Reshaping a minibinder against the toxin RelE

The surface this binder covers on RelE, an addiction module toxin from Betaproteobacteria, is built from helices, short stretches of strand and the loops between them. It mixes aromatic and aliphatic side chains with charged ones. The minibinder, 88 residues long, lays two helices across it.

Target sequence: MPKRTAPSKAASTAAPPVAEARVFKTAWFARAARKRGITDPELCKAMKEVMEGKADPLGGGVWKKRLNDNMDRSIIAAKGEKNWIFMFLFMKKDRENIDKAEETHFKKLAGSYALLTPAAITALLKSSDFVEICHEEC

Starting binder: MSKRREREEEEEVEEMREYLRRIREFIKEIKELIKEFFKLIGKRAKDDDDDEYVENFGEFFKVVLRMLKIFKKENREAEKKAKERRRR

Computed backbone of the complex, before any changes:
Amino acid sequence: MPKRTAPSKAASTAAPPVAEARVFKTAWFARAARKRGITDPELCKAMKEVMEGKADPLGGGVWKKRLNDNMDRSIIAAKGEKNWIFMFLFMKKDRENIDKAEETHFKKLAGSYALLTPAAITALLKSSDFVEICHEEC
Amino acid sequence: MSKRREREEEEEVEEMREYLRRIREFIKEIKELIKEFFKLIGKRAKDDDDDEYVENFGEFFKVVLRMLKIFKKENREAEKKAKERRRR
């Protein structure tokens, strides 16, 4: 029986951290994923795993994740404070990995996405430059 | 009595200056990224690799331009707020 003891121990503000992460695709990524038959549910599963650290951190908020069902596809994602953005998709048959210059570019891109405000996100959604996915809350 | 308030106002001004400095630095980094991107595609254009990376960067460039417009608007609003606070 937990918690009959009044949670005064909830040290301080016991509210658990709220993972209100929002997940987006760039317009380019959405087209690339559709071309390759990668569905939004598959992407949401992959991003959840990235959020759990089950992916390769490249630094600067950039993560690389191989899709579990097909190890021949990799995605590159950016983490902001609350926003996660799918930025790039590549197939192993086309390239084994991104190169160093590309990695540097994605790190700077992730830095710019980390500065997004809610107003900027709203504008990007309105312009269809971003597509929001993984709407799991009712 | 009001010495503490003046210190708090100075801290708010300094935070705003620091935010604006970070935005300017970010803009410089984006300009360098764009230059590096054009150097990279110049080397690749002989070879074709395609172009999905190139297309991706083109879409990113559109996003960056939209973000810059939004940041410019936010910066103008911050300057307006600072000016109103100095008003007599």

Nothing here is measured in a lab: both the structures and the effects of the swaps are computed. Each variant is built from, and compared with, the best binder so far, which we call the working design.

Problem: What happens with E to Q at position 36, in the binder's first helix, and E to I at position 52, in its second?

Solution: The variant is predicted to bind worse and is set aside. Originally, binder E36 rests against target H105, while binder E52 lies on target W28 and forms a salt bridge with target R36. Both swaps remove a negative charge, but the variant cannot be placed reliably on the target, so its contacts offer no explanation.

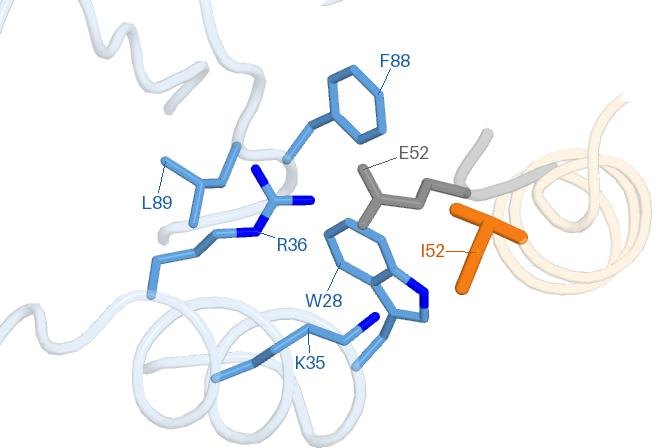
E to I at position 52, overlaid on the earlier pose near target W28 and R36, with the old side chain gray, the new one orange and target residues blue. The close-ups each come from a single predicted structure, whose polar contacts are dashed; the discussion ignores those that don't recur across predictions.

Problem: What about F to L at position 37, in the first helix, with M to R at position 67, in the second?

Solution: The predicted effect is negative, so the starting design stays. Binder F37 normally meets target H105, and binder M67 meets target L116. Losing a ring or putting a charge beside a leucine could each be costly, but this pose is also too uncertain to interpret.

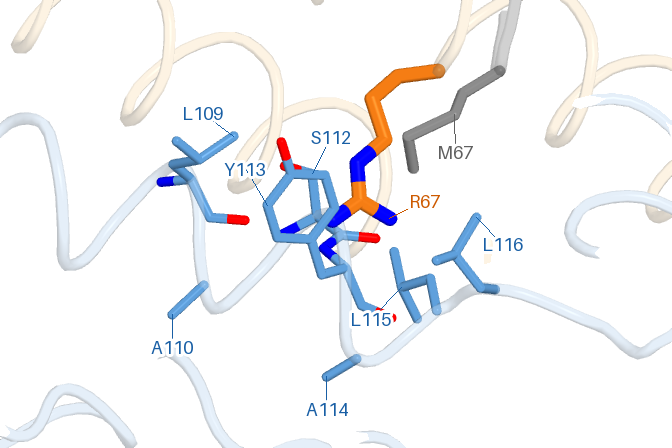
M to R at position 67, overlaid on the earlier pose near target Y113, L115 and L116.

Problem: How does F to H at position 60, in the second helix, fare?

Solution: This variant is predicted to bind much more tightly and becomes the working design. The phenylalanine leans on target L109. Histidine keeps that contact, adds packing against target M87 and Y113, and hydrogen-bonds to both Y113 and the M87 backbone. The likely lesson is that a greasy-looking site can hold polar partners, which a ring with nitrogens can satisfy. Elsewhere, binder D50 gains a salt bridge with target R95.

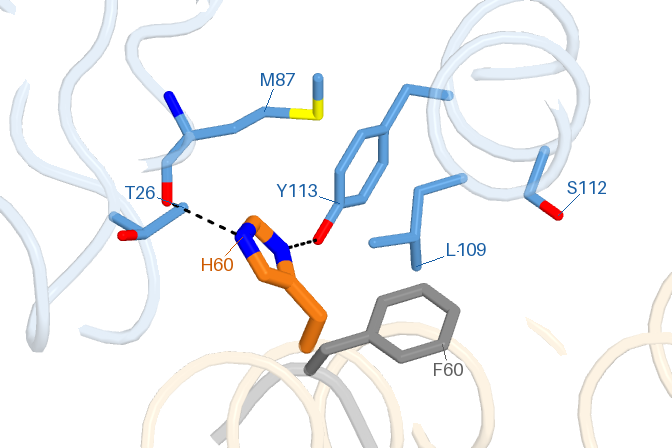
F to H at position 60, with target M87, L109 and Y113.

Problem: What does E to H at position 59, one residue away, do?

Solution: The swap is predicted to be neutral and is not kept. Both side chains lie against target W28, but histidine gives up the glutamate's salt bridge with target R31. That charge pair appears dispensable.

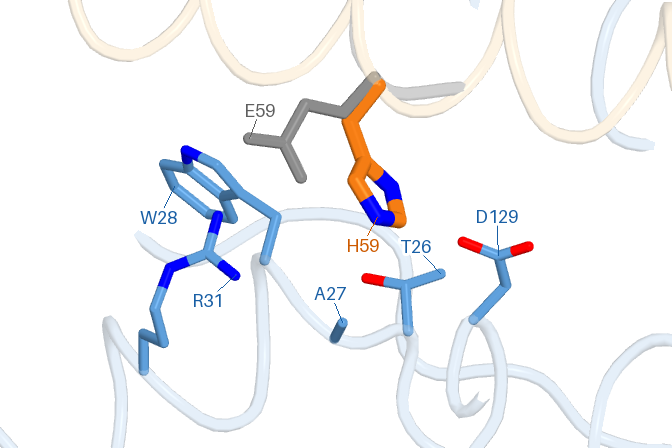
E to H at position 59, with target W28, R31 and D129.

Problem: What follows from Y to L at position 53, in the second helix?

Solution: Predicted binding is about the same, and the tyrosine stays. Leucine preserves the packing against target F88, E102 and F106 but cannot hydrogen-bond to target H105 as tyrosine does. Binder F57 also picks up contacts with target E102 and F106. Hydrophobic bulk seems to matter more here than the hydroxyl.

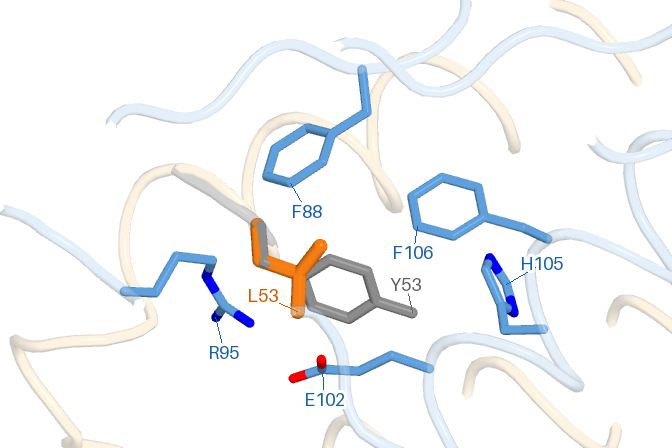
Y to L at position 53, with target F88, E102, H105 and F106.

Problem: How about V to L at position 64 with R to I at position 66, both in the second helix?

Solution: The pair is expected to enhance affinity, and both swaps join the working design. Valine only grazes target L109 and S112, whereas the longer leucine settles against target L109 and Y113. At position 66, isoleucine keeps the arginine's contact with target L124 and drops its salt bridge with target D129, a residue that binder K62 now touches. A better hydrophobic fit is plausible, though neither swap is tested alone.

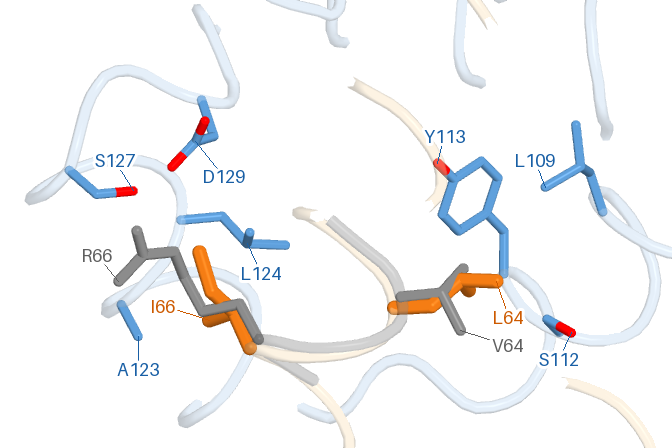
V to L at position 64 and R to I at position 66, with target L109, Y113, L124 and D129.

Problem: What is the effect of E to D at position 55, in the second helix?

Solution: No real change in binding is predicted, and the swap is dropped. Either acid only brushes target W28, so shortening the side chain probably has little to disturb.

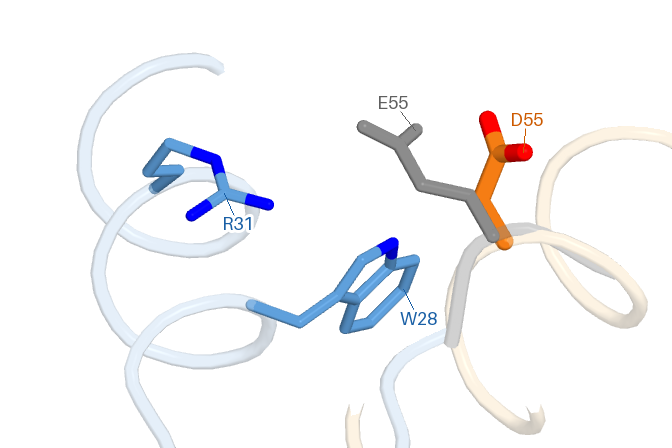
E to D at position 55, with target W28 and R31.

Problem: What if Y to E at position 19, in the first helix, accompanies E to H at position 59?

Solution: This combination is predicted to bind better, and both swaps are carried forward. Position 19 has no lasting target contact before or after. Binder E59 packs against target W28, hydrogen-bonds to its backbone and pairs with target R31. Histidine instead nestles among target T26, A27, W28 and D129, hydrogen-bonding to D129.

That broader fit may help, but the same histidine is neutral on its own in the earlier design. The difference could come from position 19 or from the changes since made at 64 and 66, so neither swap can claim the gain.

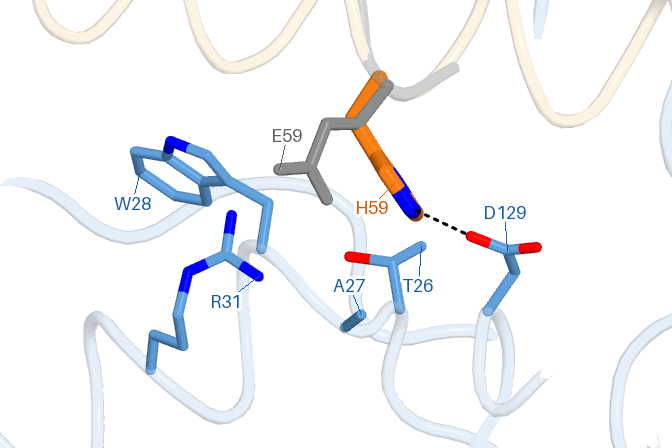
E to H at position 59, with target T26, A27, W28 and D129.

Problem: How does V to I at position 63, in the second helix, compare?

Solution: The predicted effect is neutral, so valine remains. It already sits against target Y113, L124 and F130, and isoleucine adds target T26. The site seems to have room for the extra carbon without rewarding it.

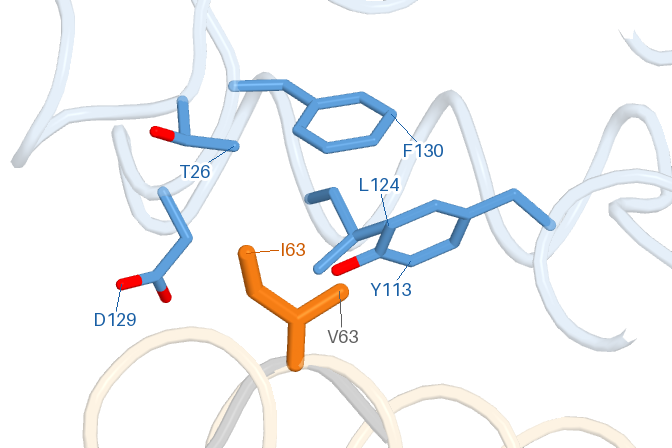
V to I at position 63, with target T26, Y113, L124 and F130.

Problem: What comes of R to K at position 44, in the binder's loop, together with E to D at position 55?

Solution: The variant is predicted to bind more weakly and is discarded. Lysine keeps the arginine's salt bridges with target D99 and E102 and even avoids its closeness to the positive target R95. Position 55 still just skims target W28, while binder F37 loses target H105. The earlier neutral result at 55 casts suspicion on the lysine, but its own contacts do not explain the decline.

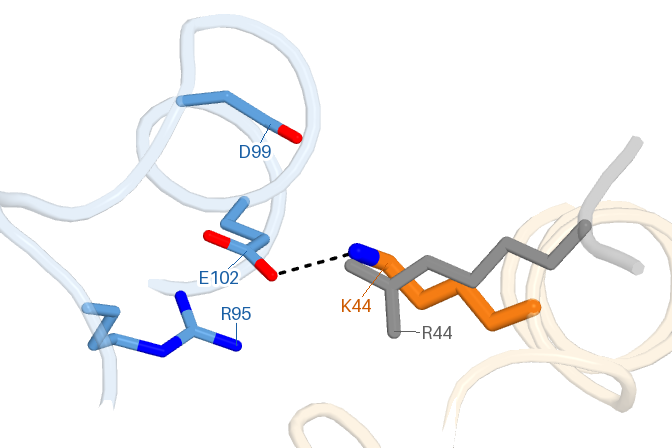
R to K at position 44, with the old binder overlaid on the new pose, near target R95, D99 and E102.

Problem: What do E to L at position 12 and F to L at position 37, both in the first helix, do?

Solution: Together they are predicted to be deleterious, and neither is kept. Position 12 makes no stable target contact in either form. At 37, leucine loses the ring's contact with target H105. Binder L40 also leaves that histidine, and binder E36 trades its salt bridge with target K108 for contact with it. The missing ring is the more visible suspect, though this pair cannot prove it.

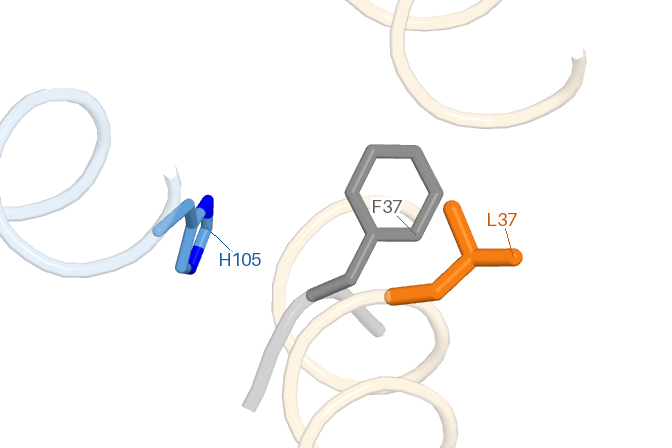
F to L at position 37, with target H105.

Problem: What about D to N at position 47, in the loop, with Y to A at position 53?

Solution: These swaps are expected to reduce affinity, so the working design is unchanged. Neither residue at 47 holds a contact with the target. Alanine at 53 still touches target F88 but gives up target E102, F106 and the hydrogen bond to H105. Since leucine is tolerated here, lost bulk is a reasonable explanation, although the loop swap may contribute.

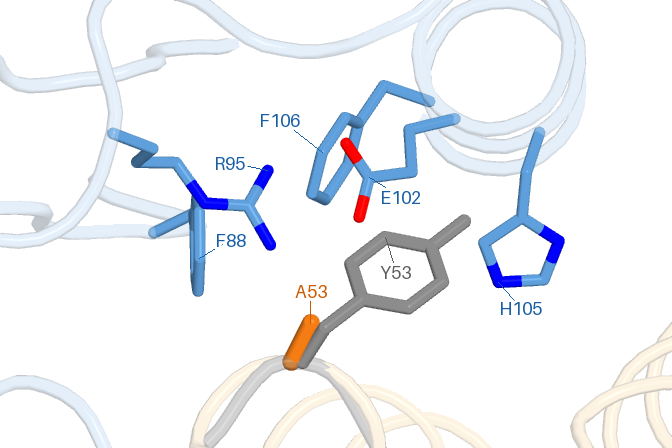
Y to A at position 53, with target F88, E102, H105 and F106.

Problem: How does F to L at position 37 behave by itself?

Solution: It is predicted to bind worse, and phenylalanine stays. Leucine leaves target H105 and makes only glancing contact with target L109. Binder L33 also loses target H105, and binder L40 loses target A101. The flat ring probably helps seat the first helix, and its loss may contribute to both earlier results involving this swap.

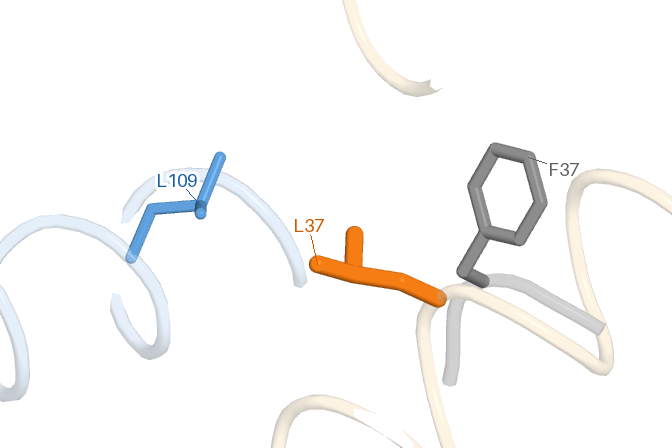
F to L at position 37, with the old binder overlaid on the new pose, near target L109.

Problem: What is the result of M to L at position 67?

Solution: The predicted effect is negative, and the swap is left out. Methionine lies against target Y113 and L116, while leucine keeps L116 but exchanges Y113 for target L124. Farther away, binder L33 and F37 lose target H105. Methionine's long, flexible chain may fit in a way that a branched one cannot, so being hydrophobic is apparently not enough.

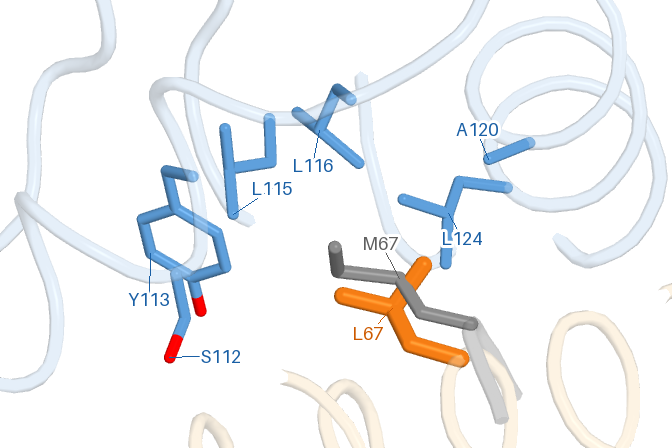
M to L at position 67, with target Y113, L116 and L124.

Problem: What happens with E to D at position 29, in the first helix?

Solution: Affinity is expected to stay much the same, and glutamate is retained. It scarcely reaches target S112, and the shorter aspartate has no persistent contact. So light a touch probably contributes little.

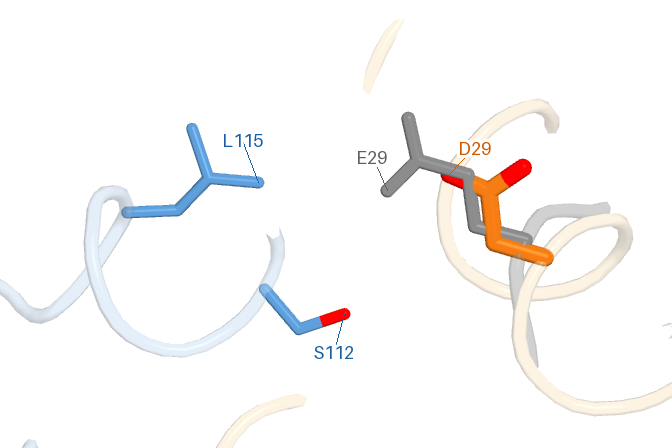
E to D at position 29, with target S112 and L115.

Problem: How does F to L at position 57, in the second helix, turn out?

Solution: Weaker binding is predicted, so the ring stays. Phenylalanine packs against target H105, F106 and L109, whereas leucine just grazes H105 and L109. Binder L64 also loses target Y113. The smaller side chain likely leaves this part of the interface underfilled.

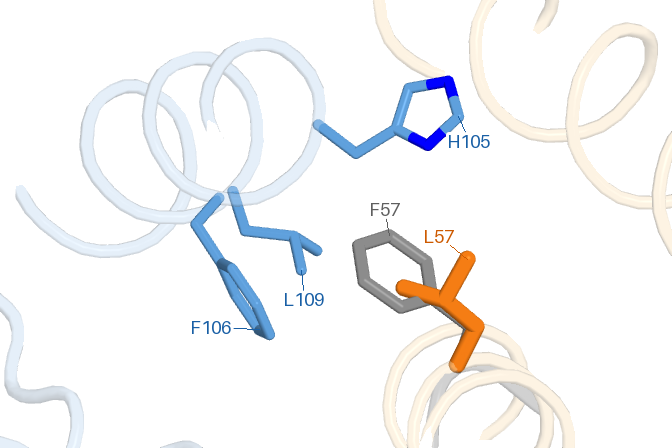
F to L at position 57, with target H105, F106 and L109.

Problem: What do E to P at position 52 and K to D at position 81, both in the second helix, bring?

Solution: The pair is predicted to be neutral and is not adopted. Position 81 has no regular target contact either way. Proline stays against target W28, shedding both the salt bridge with target R36 and an unfavorable approach to target D94, changes that may offset each other. Proline often disrupts helices, but its place near the start of this one may make it tolerable. Losing the salt bridge thus seems an insufficient explanation for the earlier variant with isoleucine here.

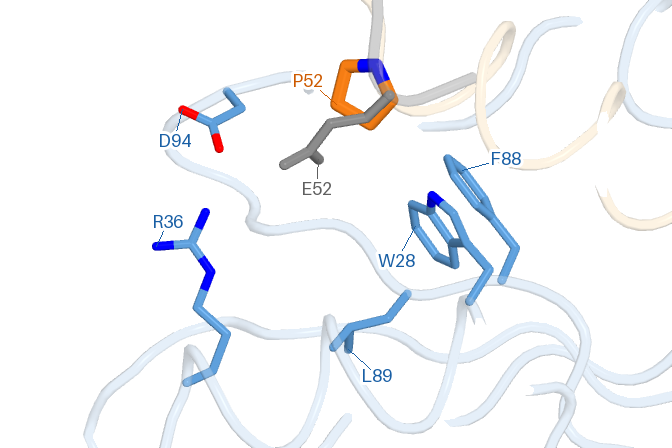
E to P at position 52, with target W28, R36 and D94.

The best design overall carries Y to E at position 19, E to H at 59, F to H at 60, V to L at 64 and R to I at 66. It has a confidently modelled interface and is predicted to bind far better than the starting binder.

Final binder: MSKRREREEEEEVEEMREELRRIREFIKEIKELIKEFFKLIGKRAKDDDDDEYVENFGHHFKVLLIMLKIFKKENREAEKKAKERRRR

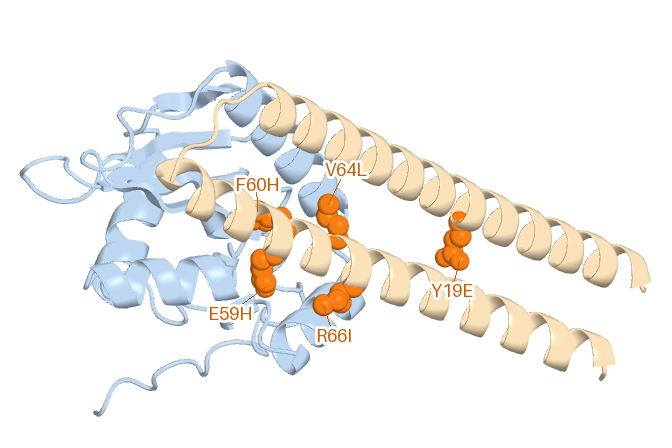
The final complex, with the target pale blue, the binder pale orange and the side chains that differ from the start as orange spheres.

So what does this target want? Most clearly, the predictions favor histidine at binder position 60, where it can pack while hydrogen-bonding to target Y113 and the M87 backbone. Around target H105, F106 and L109, they favor phenylalanine at binder positions 37 and 57, and a substantial side chain, tyrosine or leucine, at 53.

Toward target Y113, L116 and L124, they favor a hydrophobic set on the binder: valine or isoleucine at 63, leucine at 64, isoleucine at 66 and methionine at 67. Binder H59 fits beside target W28 and D129, although the support for 59, 64 and 66 comes only from paired swaps. Arginine remains the safer choice at binder position 44, facing target D99 and E102.

The predictions argue against leucine at binder positions 37, 57 and 67 and, less directly, against alanine at 53 or arginine at 67. Shortening the acids at 29 and 55 makes little difference, and the salt bridges from 52 and 59 appear expendable. What the predictions favor is close-fitting side chains, with a polar ring where the target offers hydrogen-bond partners.